The target is a bacterial cupin type-2 domain-containing protein.

Target sequence: MMTATIETRRFERPDDRLDMKEHGGIDIVKTAEGSTGMYAVFEPGWTWEADEKPLLGSPDTCPMHHTGYCLSGRLIVRMVESGEETPITKGDFFEIPPGHDAYVAGDERVEMVLFEAAHSHS

Starting minibinder sequence: SNMTFEEIVERFKALRRELEELKTKEALKKVKKKAEELLKILIEAQKQSGYPSESNEAWINFLRVQQRILELEAEQ

Structure prediction before any mutation:
Amino acid sequence: MMTATIETRRFERPDDRLDMKEHGGIDIVKTAEGSTGMYAVFEPGWTWEADEKPLLGSPDTCPMHHTGYCLSGRLIVRMVESGEETPITKGDFFEIPPGHDAYVAGDERVEMVLFEAAHSHS
Amino acid sequence: SNMTFEEIVERFKALRRELEELKTKEALKKVKKKAEELLKILIEAQKQSGYPSESNEAWINFLRVQQRILELEAEQ
Repeated sequence: MMTATIETRRFERPDDRLDMKEHGGIDIVKTAEGSTGMYAVFEPGWTWEADEKPLLGSPDTCPMHHTGYCLSGRLIVRMVESGEETPITKGDFFEIPPGHDAYVAGDERVEMVLFEAAHSHS
Repeated sequence: SNMTFEEIVERFKALRRELEELKTKEALKKVKKKAEELLKILIEAQKQSGYPSESNEAWINFLRVQQRILELEAEQ
């Protein structure tokens, strides 16, 4: 018999951080059930190519699937194969498939929350 | 390889722990090679998968390993 419980986490006390120095970083929390939350701050000048690609082993495009919500700023995401560019801005709920790159547009930092629900319990 | 994304995650977590306990440049080279081999497995597993978001945790853990390796190499 299981008793469901509520868990809360705060990004100020993360389980891990990906530090991108002057270009920002990502704070990561993980729940006991296995969900992941990420709070990303990307400063003006941040680009996927400079700030993330080397950490992924330098693939041609980002291999990750992102779901999230944009809190501020303007992130331009490009699907590399098609060349389609989509701005993600405050209030956007978004889904970005693998195969992209991105950059911060303008002078405002980008803030977003990314999340991934716990994978299969089976 | 028939490794699951969960197994790949655990292998990368183990490499991160090895990086925290490093004592020599030779040990770093061995961890770097293990990380490169595991990355090839991750790439192949992702190619075979119908669930790209399931691979995200493995990529995050590789990224953490890679960042630490790059930091240690810069200290040399």

All structures here are computer models, and every effect on binding is predicted from their interfaces, not measured.

With the starting binder as the template, the first design substitutes W to Y at position 59, in helix 3, and the predicted loss is large. W59 packs against the target's L56, P63 and M64, whereas the tyrosine design cannot be placed reliably on the target. The smaller ring probably covers too little of this nonpolar patch. W59 stays.

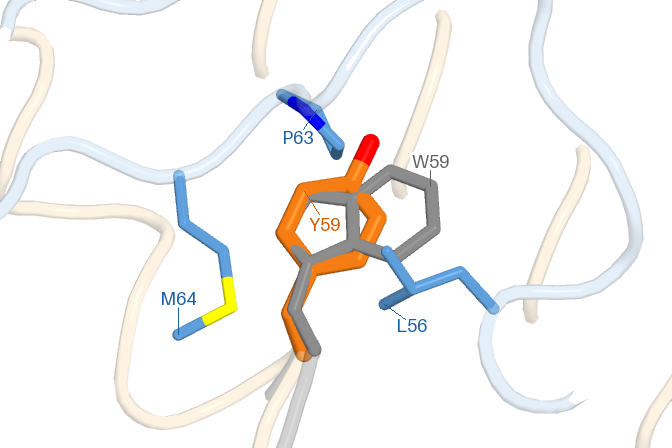
W to Y at position 59 beside target L56, P63 and M64, with the old side chain gray, the new one orange and target residues blue. Each close-up shows one of several predicted models, with close polar atoms joined by dashes; only those that persist from model to model count as bonds in the text.

Substituting N to Y at position 56, also in helix 3, makes predicted binding much weaker. N56 lies against target M64 and E116 and hydrogen-bonds to the backbone of H65. Tyrosine leaves the binding arrangement uncertain, perhaps because its ring cannot fit where the small amide does. The template keeps N56.

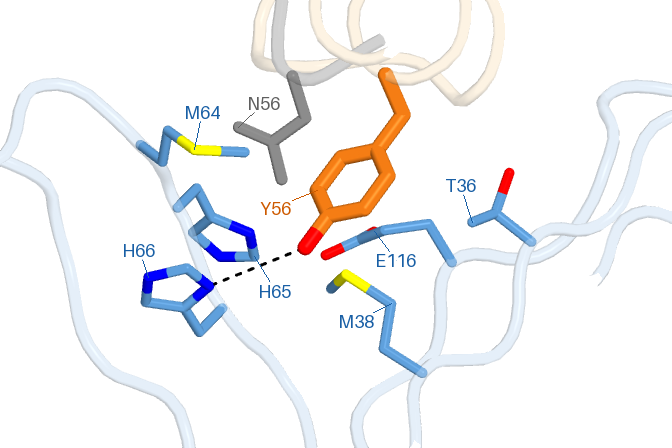
N to Y at position 56, with target T36, M38, M64, H65, H66 and E116.

The design with Q to Y at position 66, further along helix 3, is a poorer predicted binder. Q66 touches target L55 and hydrogen-bonds to the backbone of P54. Tyrosine keeps L55 and reaches G57 but gives up the hydrogen bond, and the added packing apparently does not compensate. Q66 is retained.

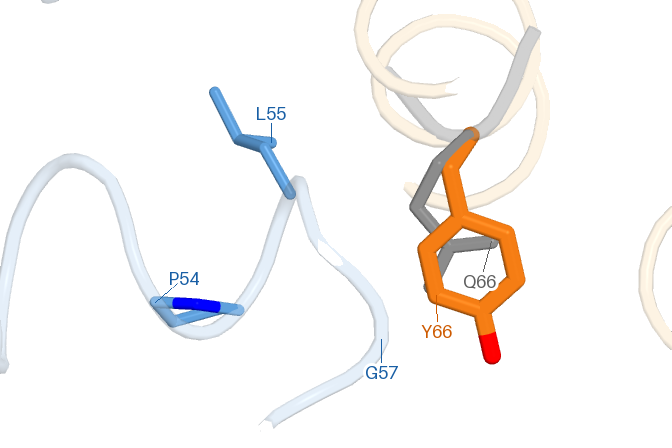
Q to Y at position 66, with target P54, L55 and G57.

N to R at position 56 comes out far behind in the prediction and is dropped. No dependable model of the complex emerges. Arginine can donate hydrogen bonds, but it is probably too long to reproduce asparagine's close fit against target M64 and the H65 backbone, even with the acidic E116 nearby.

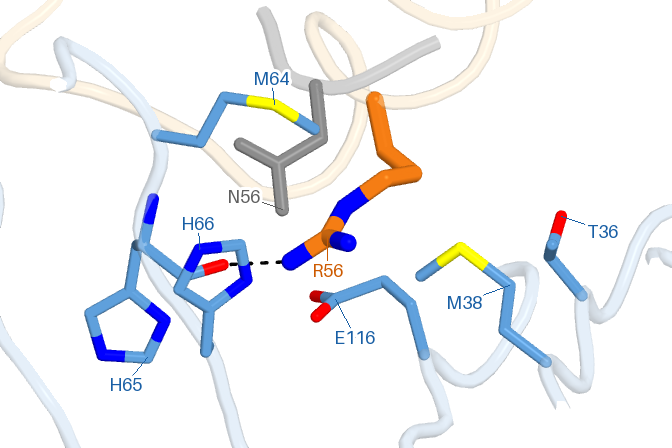
N to R at position 56, with target T36, M38, M64, H65, H66 and E116.

R to S at position 16, in helix 1, leaves predicted binding about the same. The salt bridge to target D16 disappears, and serine makes no lasting contact. Elsewhere, binder Q67 gains a hydrogen bond to the backbone of target R17 and packing against L18. Either these offset the loss or the bridge contributes little. The template is unchanged.

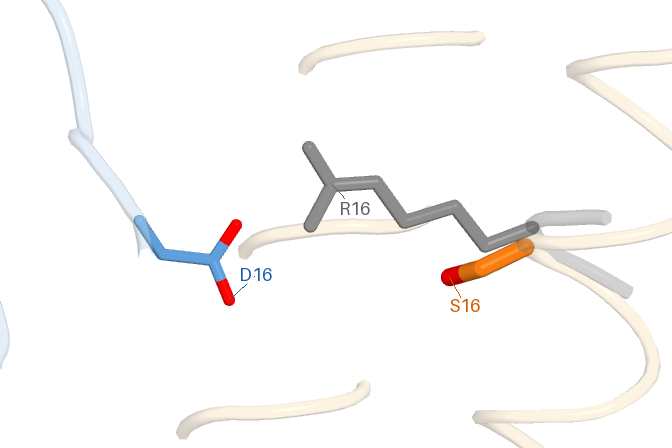
R to S at position 16, with target D16.

E to A at position 75, near the end of helix 3, is neutral in the prediction and is not adopted. Neither side chain makes steady contact with the target, which likely explains why removing the charge matters so little.

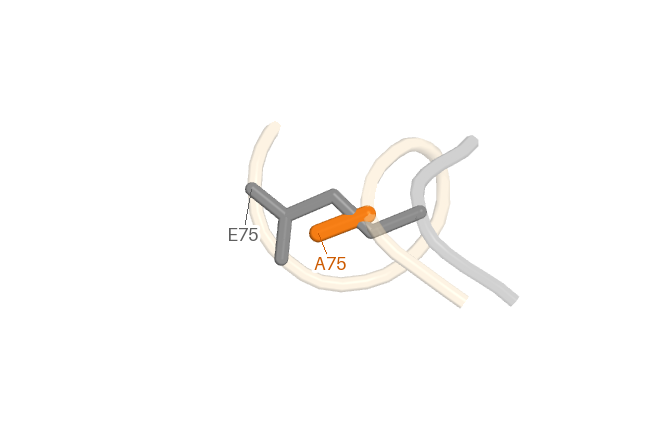
E to A at position 75, with no target residue near enough to draw.

Q to R at position 66 is expected to reduce affinity, so glutamine stays. Arginine preserves both the hydrogen bond to the target's P54 backbone and the packing against L55, and it adds G57. The contacts do not explain the loss, but they show that keeping this hydrogen bond is not sufficient.

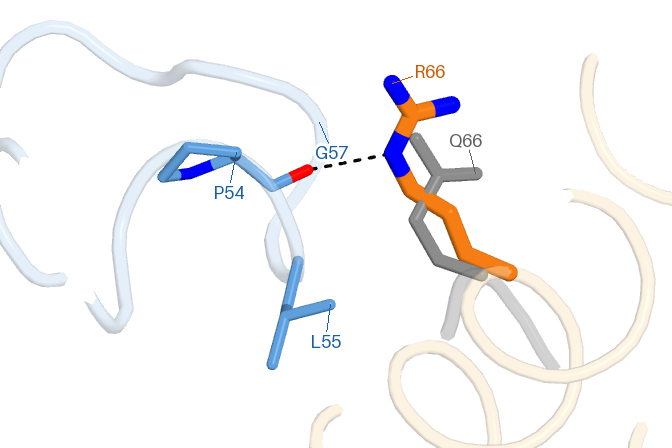
Q to R at position 66, with target P54, L55 and G57.

With R to M at position 16, the design comes out level with the template in the prediction and is set aside. Methionine forfeits the salt bridge to target D16, and this time no new contact appears elsewhere. That suggests the bridge is worth little, as is common for charge pairs exposed to water.

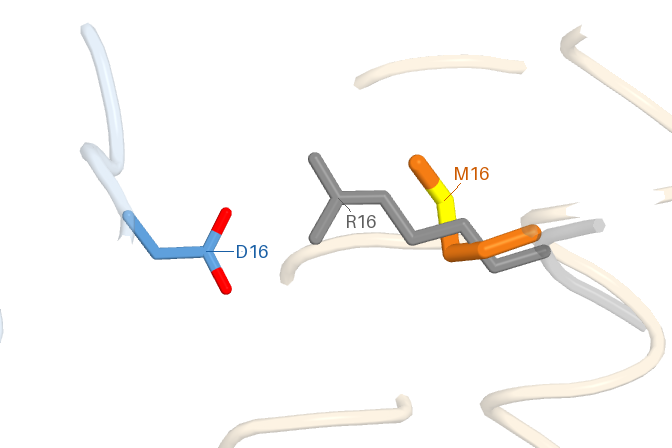
R to M at position 16, with target D16.

Q to I at position 46, in helix 2, brings a large predicted loss. Q46 hydrogen-bonds to the backbone of target P63, and with isoleucine the binder has no well-defined placement. A hydrocarbon side chain cannot make that bond, which may help to anchor helix 2. Q46 remains.

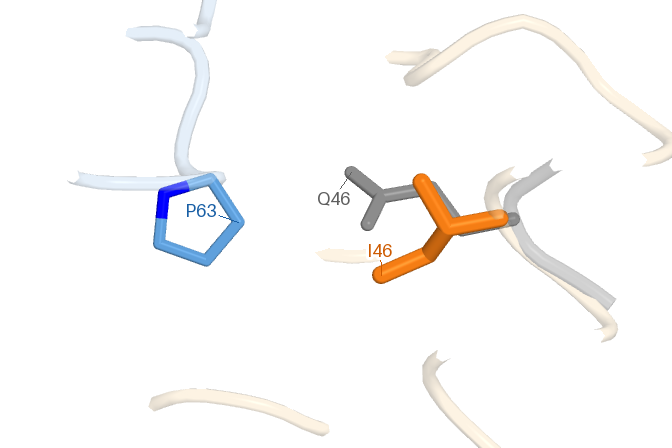
Q to I at position 46, with target P63.

R to P at position 16 has no appreciable effect on predicted binding. The bridge to target D16 is again lost, while binder P52 gains contact with target H65 and binder E54 loses contact with target H119. Even proline, which often disturbs helices, seems tolerated here, though the template keeps arginine.

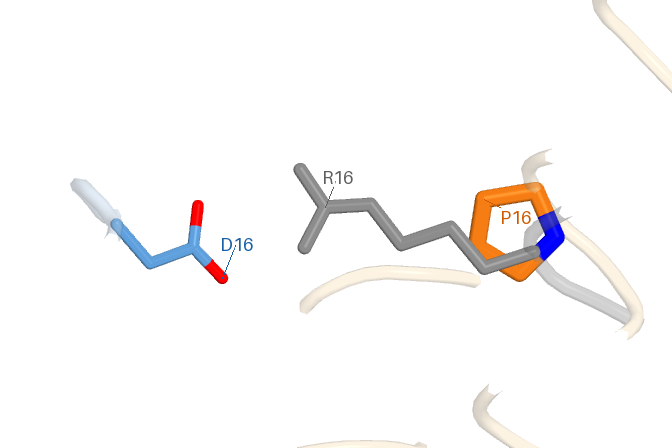
R to P at position 16, with target D16.

W to K at position 59 gives a much poorer predicted binder, which is discarded. The model cannot settle on how it meets the target. A slender, charged lysine is presumably a poor replacement for the broad ring that covers target L56, P63 and M64.

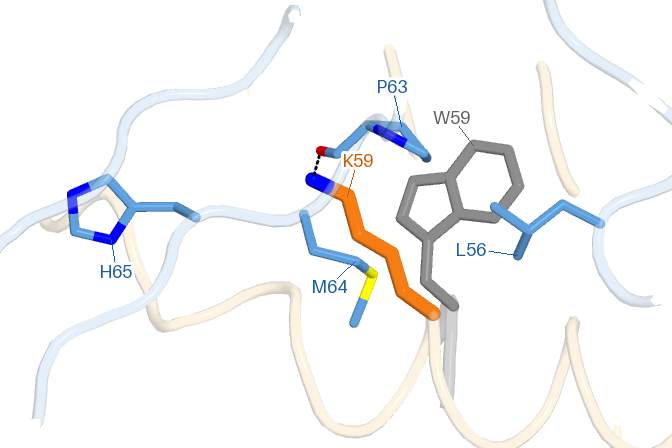
W to K at position 59, with target L56, P63, M64 and H65.

After Q to I at position 66, predicted binding is far weaker, and the template stands. The modelled complex is too uncertain to assign new contacts. Isoleucine cannot make glutamine's hydrogen bond to the target's P54 backbone, and its branching close to the main chain may explain why it fares worse than tyrosine.

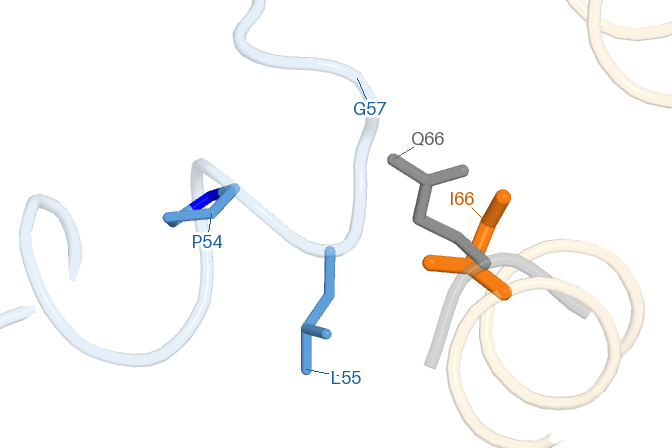
Q to I at position 66, with target P54, L55 and G57.

W to Q at position 59 is expected to reduce affinity sharply. The packing against target L56, P63 and M64 gives way to an unresolved interface. Aromatic, charged and neutral polar replacements all fall short, which suggests that the patch needs tryptophan's size as well as its nonpolar surface. W59 is kept.

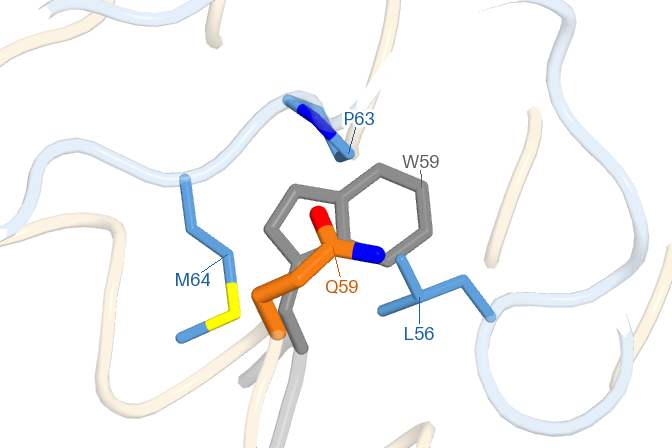
W to Q at position 59, with target L56, P63 and M64.

R to L at position 64, in helix 3, brings a large predicted gain. Arginine packs against target D16 and L18 and forms a salt bridge with D16, while leucine keeps the packing without the bridge. A compact, nonpolar side chain probably suits the strand surface at L18 better. Binder Q67 also leaves target L55 for L18 and hydrogen-bonds to the R17 backbone, although the same new contacts accompany serine at position 16 without benefit. This design becomes the template.

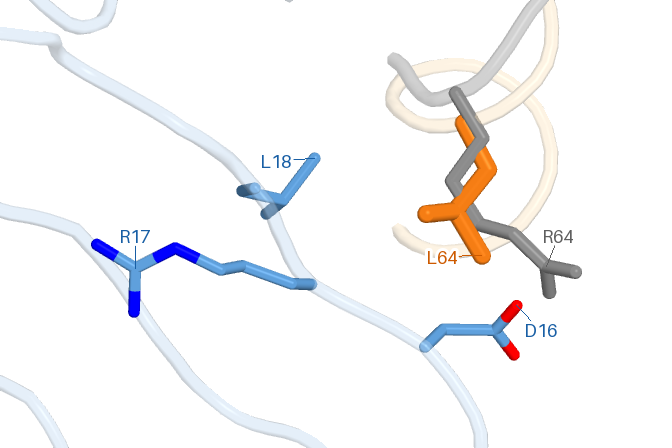
R to L at position 64, with target D16, R17 and L18.

L to M at position 63, the neighbouring residue, comes out ahead of the new template in the prediction. Methionine retains leucine's contacts with target L18, L55 and L56 and also reaches M64. Its longer, flexible chain seems to fill this hydrophobic site more completely. The template now carries both M63 and L64.

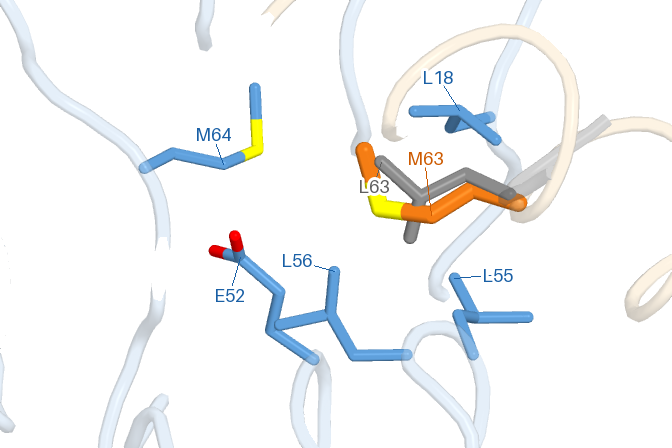
L to M at position 63, with target L18, E52, L55, L56 and M64.

Q to N at position 66 leaves predicted affinity essentially unchanged and is not carried forward. The shorter amide keeps the hydrogen bond to the target's P54 backbone and trades packing against L55 for a bond to its backbone. Elsewhere, binder Y51 loses contact with target P98. Either amide appears to suit this site.

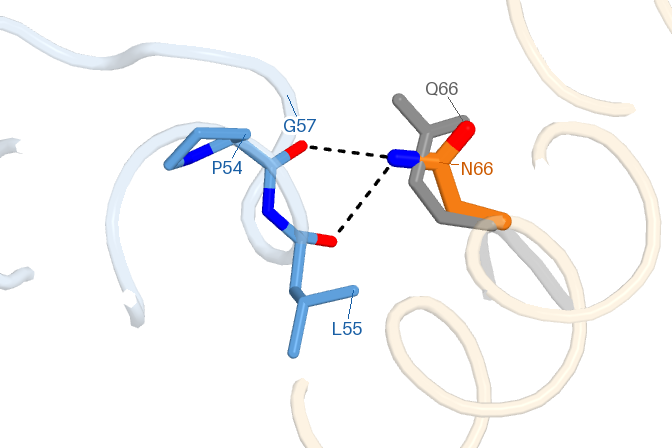
Q to N at position 66, with target P54, L55 and G57.

E to P at position 54, near the start of helix 3, yields neither a predicted gain nor a loss. Proline rests against target H119, as glutamate does. Binder Y51 gains packing against target H65 and P97 and a hydrogen bond to H65, while binder S53 loses its H65 contact. Proline often fits the first turn of a helix, which may explain the tolerance. E54 stays.

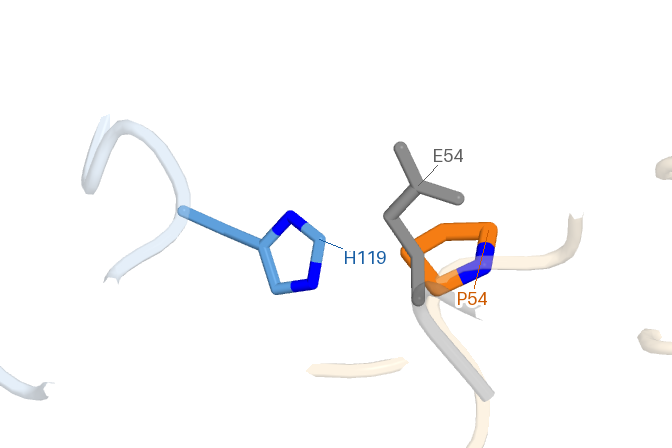
E to P at position 54, with target H119.

The best design overall combines R to L at position 64 with L to M at position 63. Its predicted binding is much stronger than that of the starting binder, and its interface is modelled with confidence.

Final sequence: SNMTFEEIVERFKALRRELEELKTKEALKKVKKKAEELLKILIEAQKQSGYPSESNEAWINFMLVQQRILELEAEQ

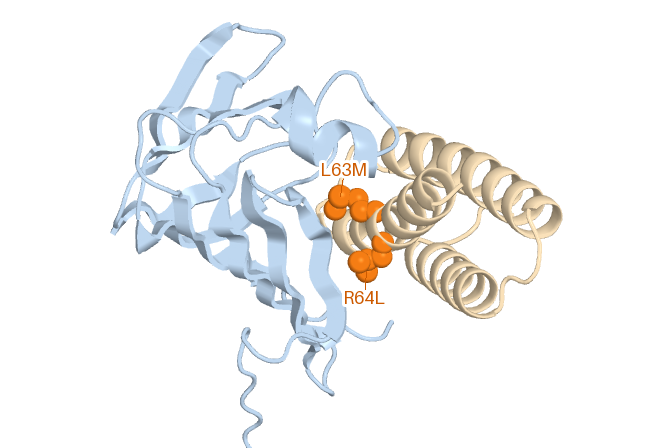
The whole final complex, with the target pale blue, the binder pale orange and the substituted side chains M63 and L64 as orange spheres.

Against this target, the predictions favor a binder whose helix 3 presents a nonpolar face edged by neutral amides. They favor tryptophan at position 59 over target L56, P63 and M64, methionine at 63 among target L18, L55, L56 and M64, and leucine at 64 against target L18. Binder I60 and F62 extend this face, and binder E57 and Q67 add polar contacts, but these positions are untested. The preferred amides are Q46, N56 and either Q or N at 66, each hydrogen-bonding to the target's backbone.

Binder positions 16, 54 and 75 tolerate the substitutions tried, and salt bridges to target D16 appear dispensable. The predictions argue against smaller or polar residues at 59, bulky ones at 56, isoleucine at 46, arginine at 64, and tyrosine, arginine or especially isoleucine at 66.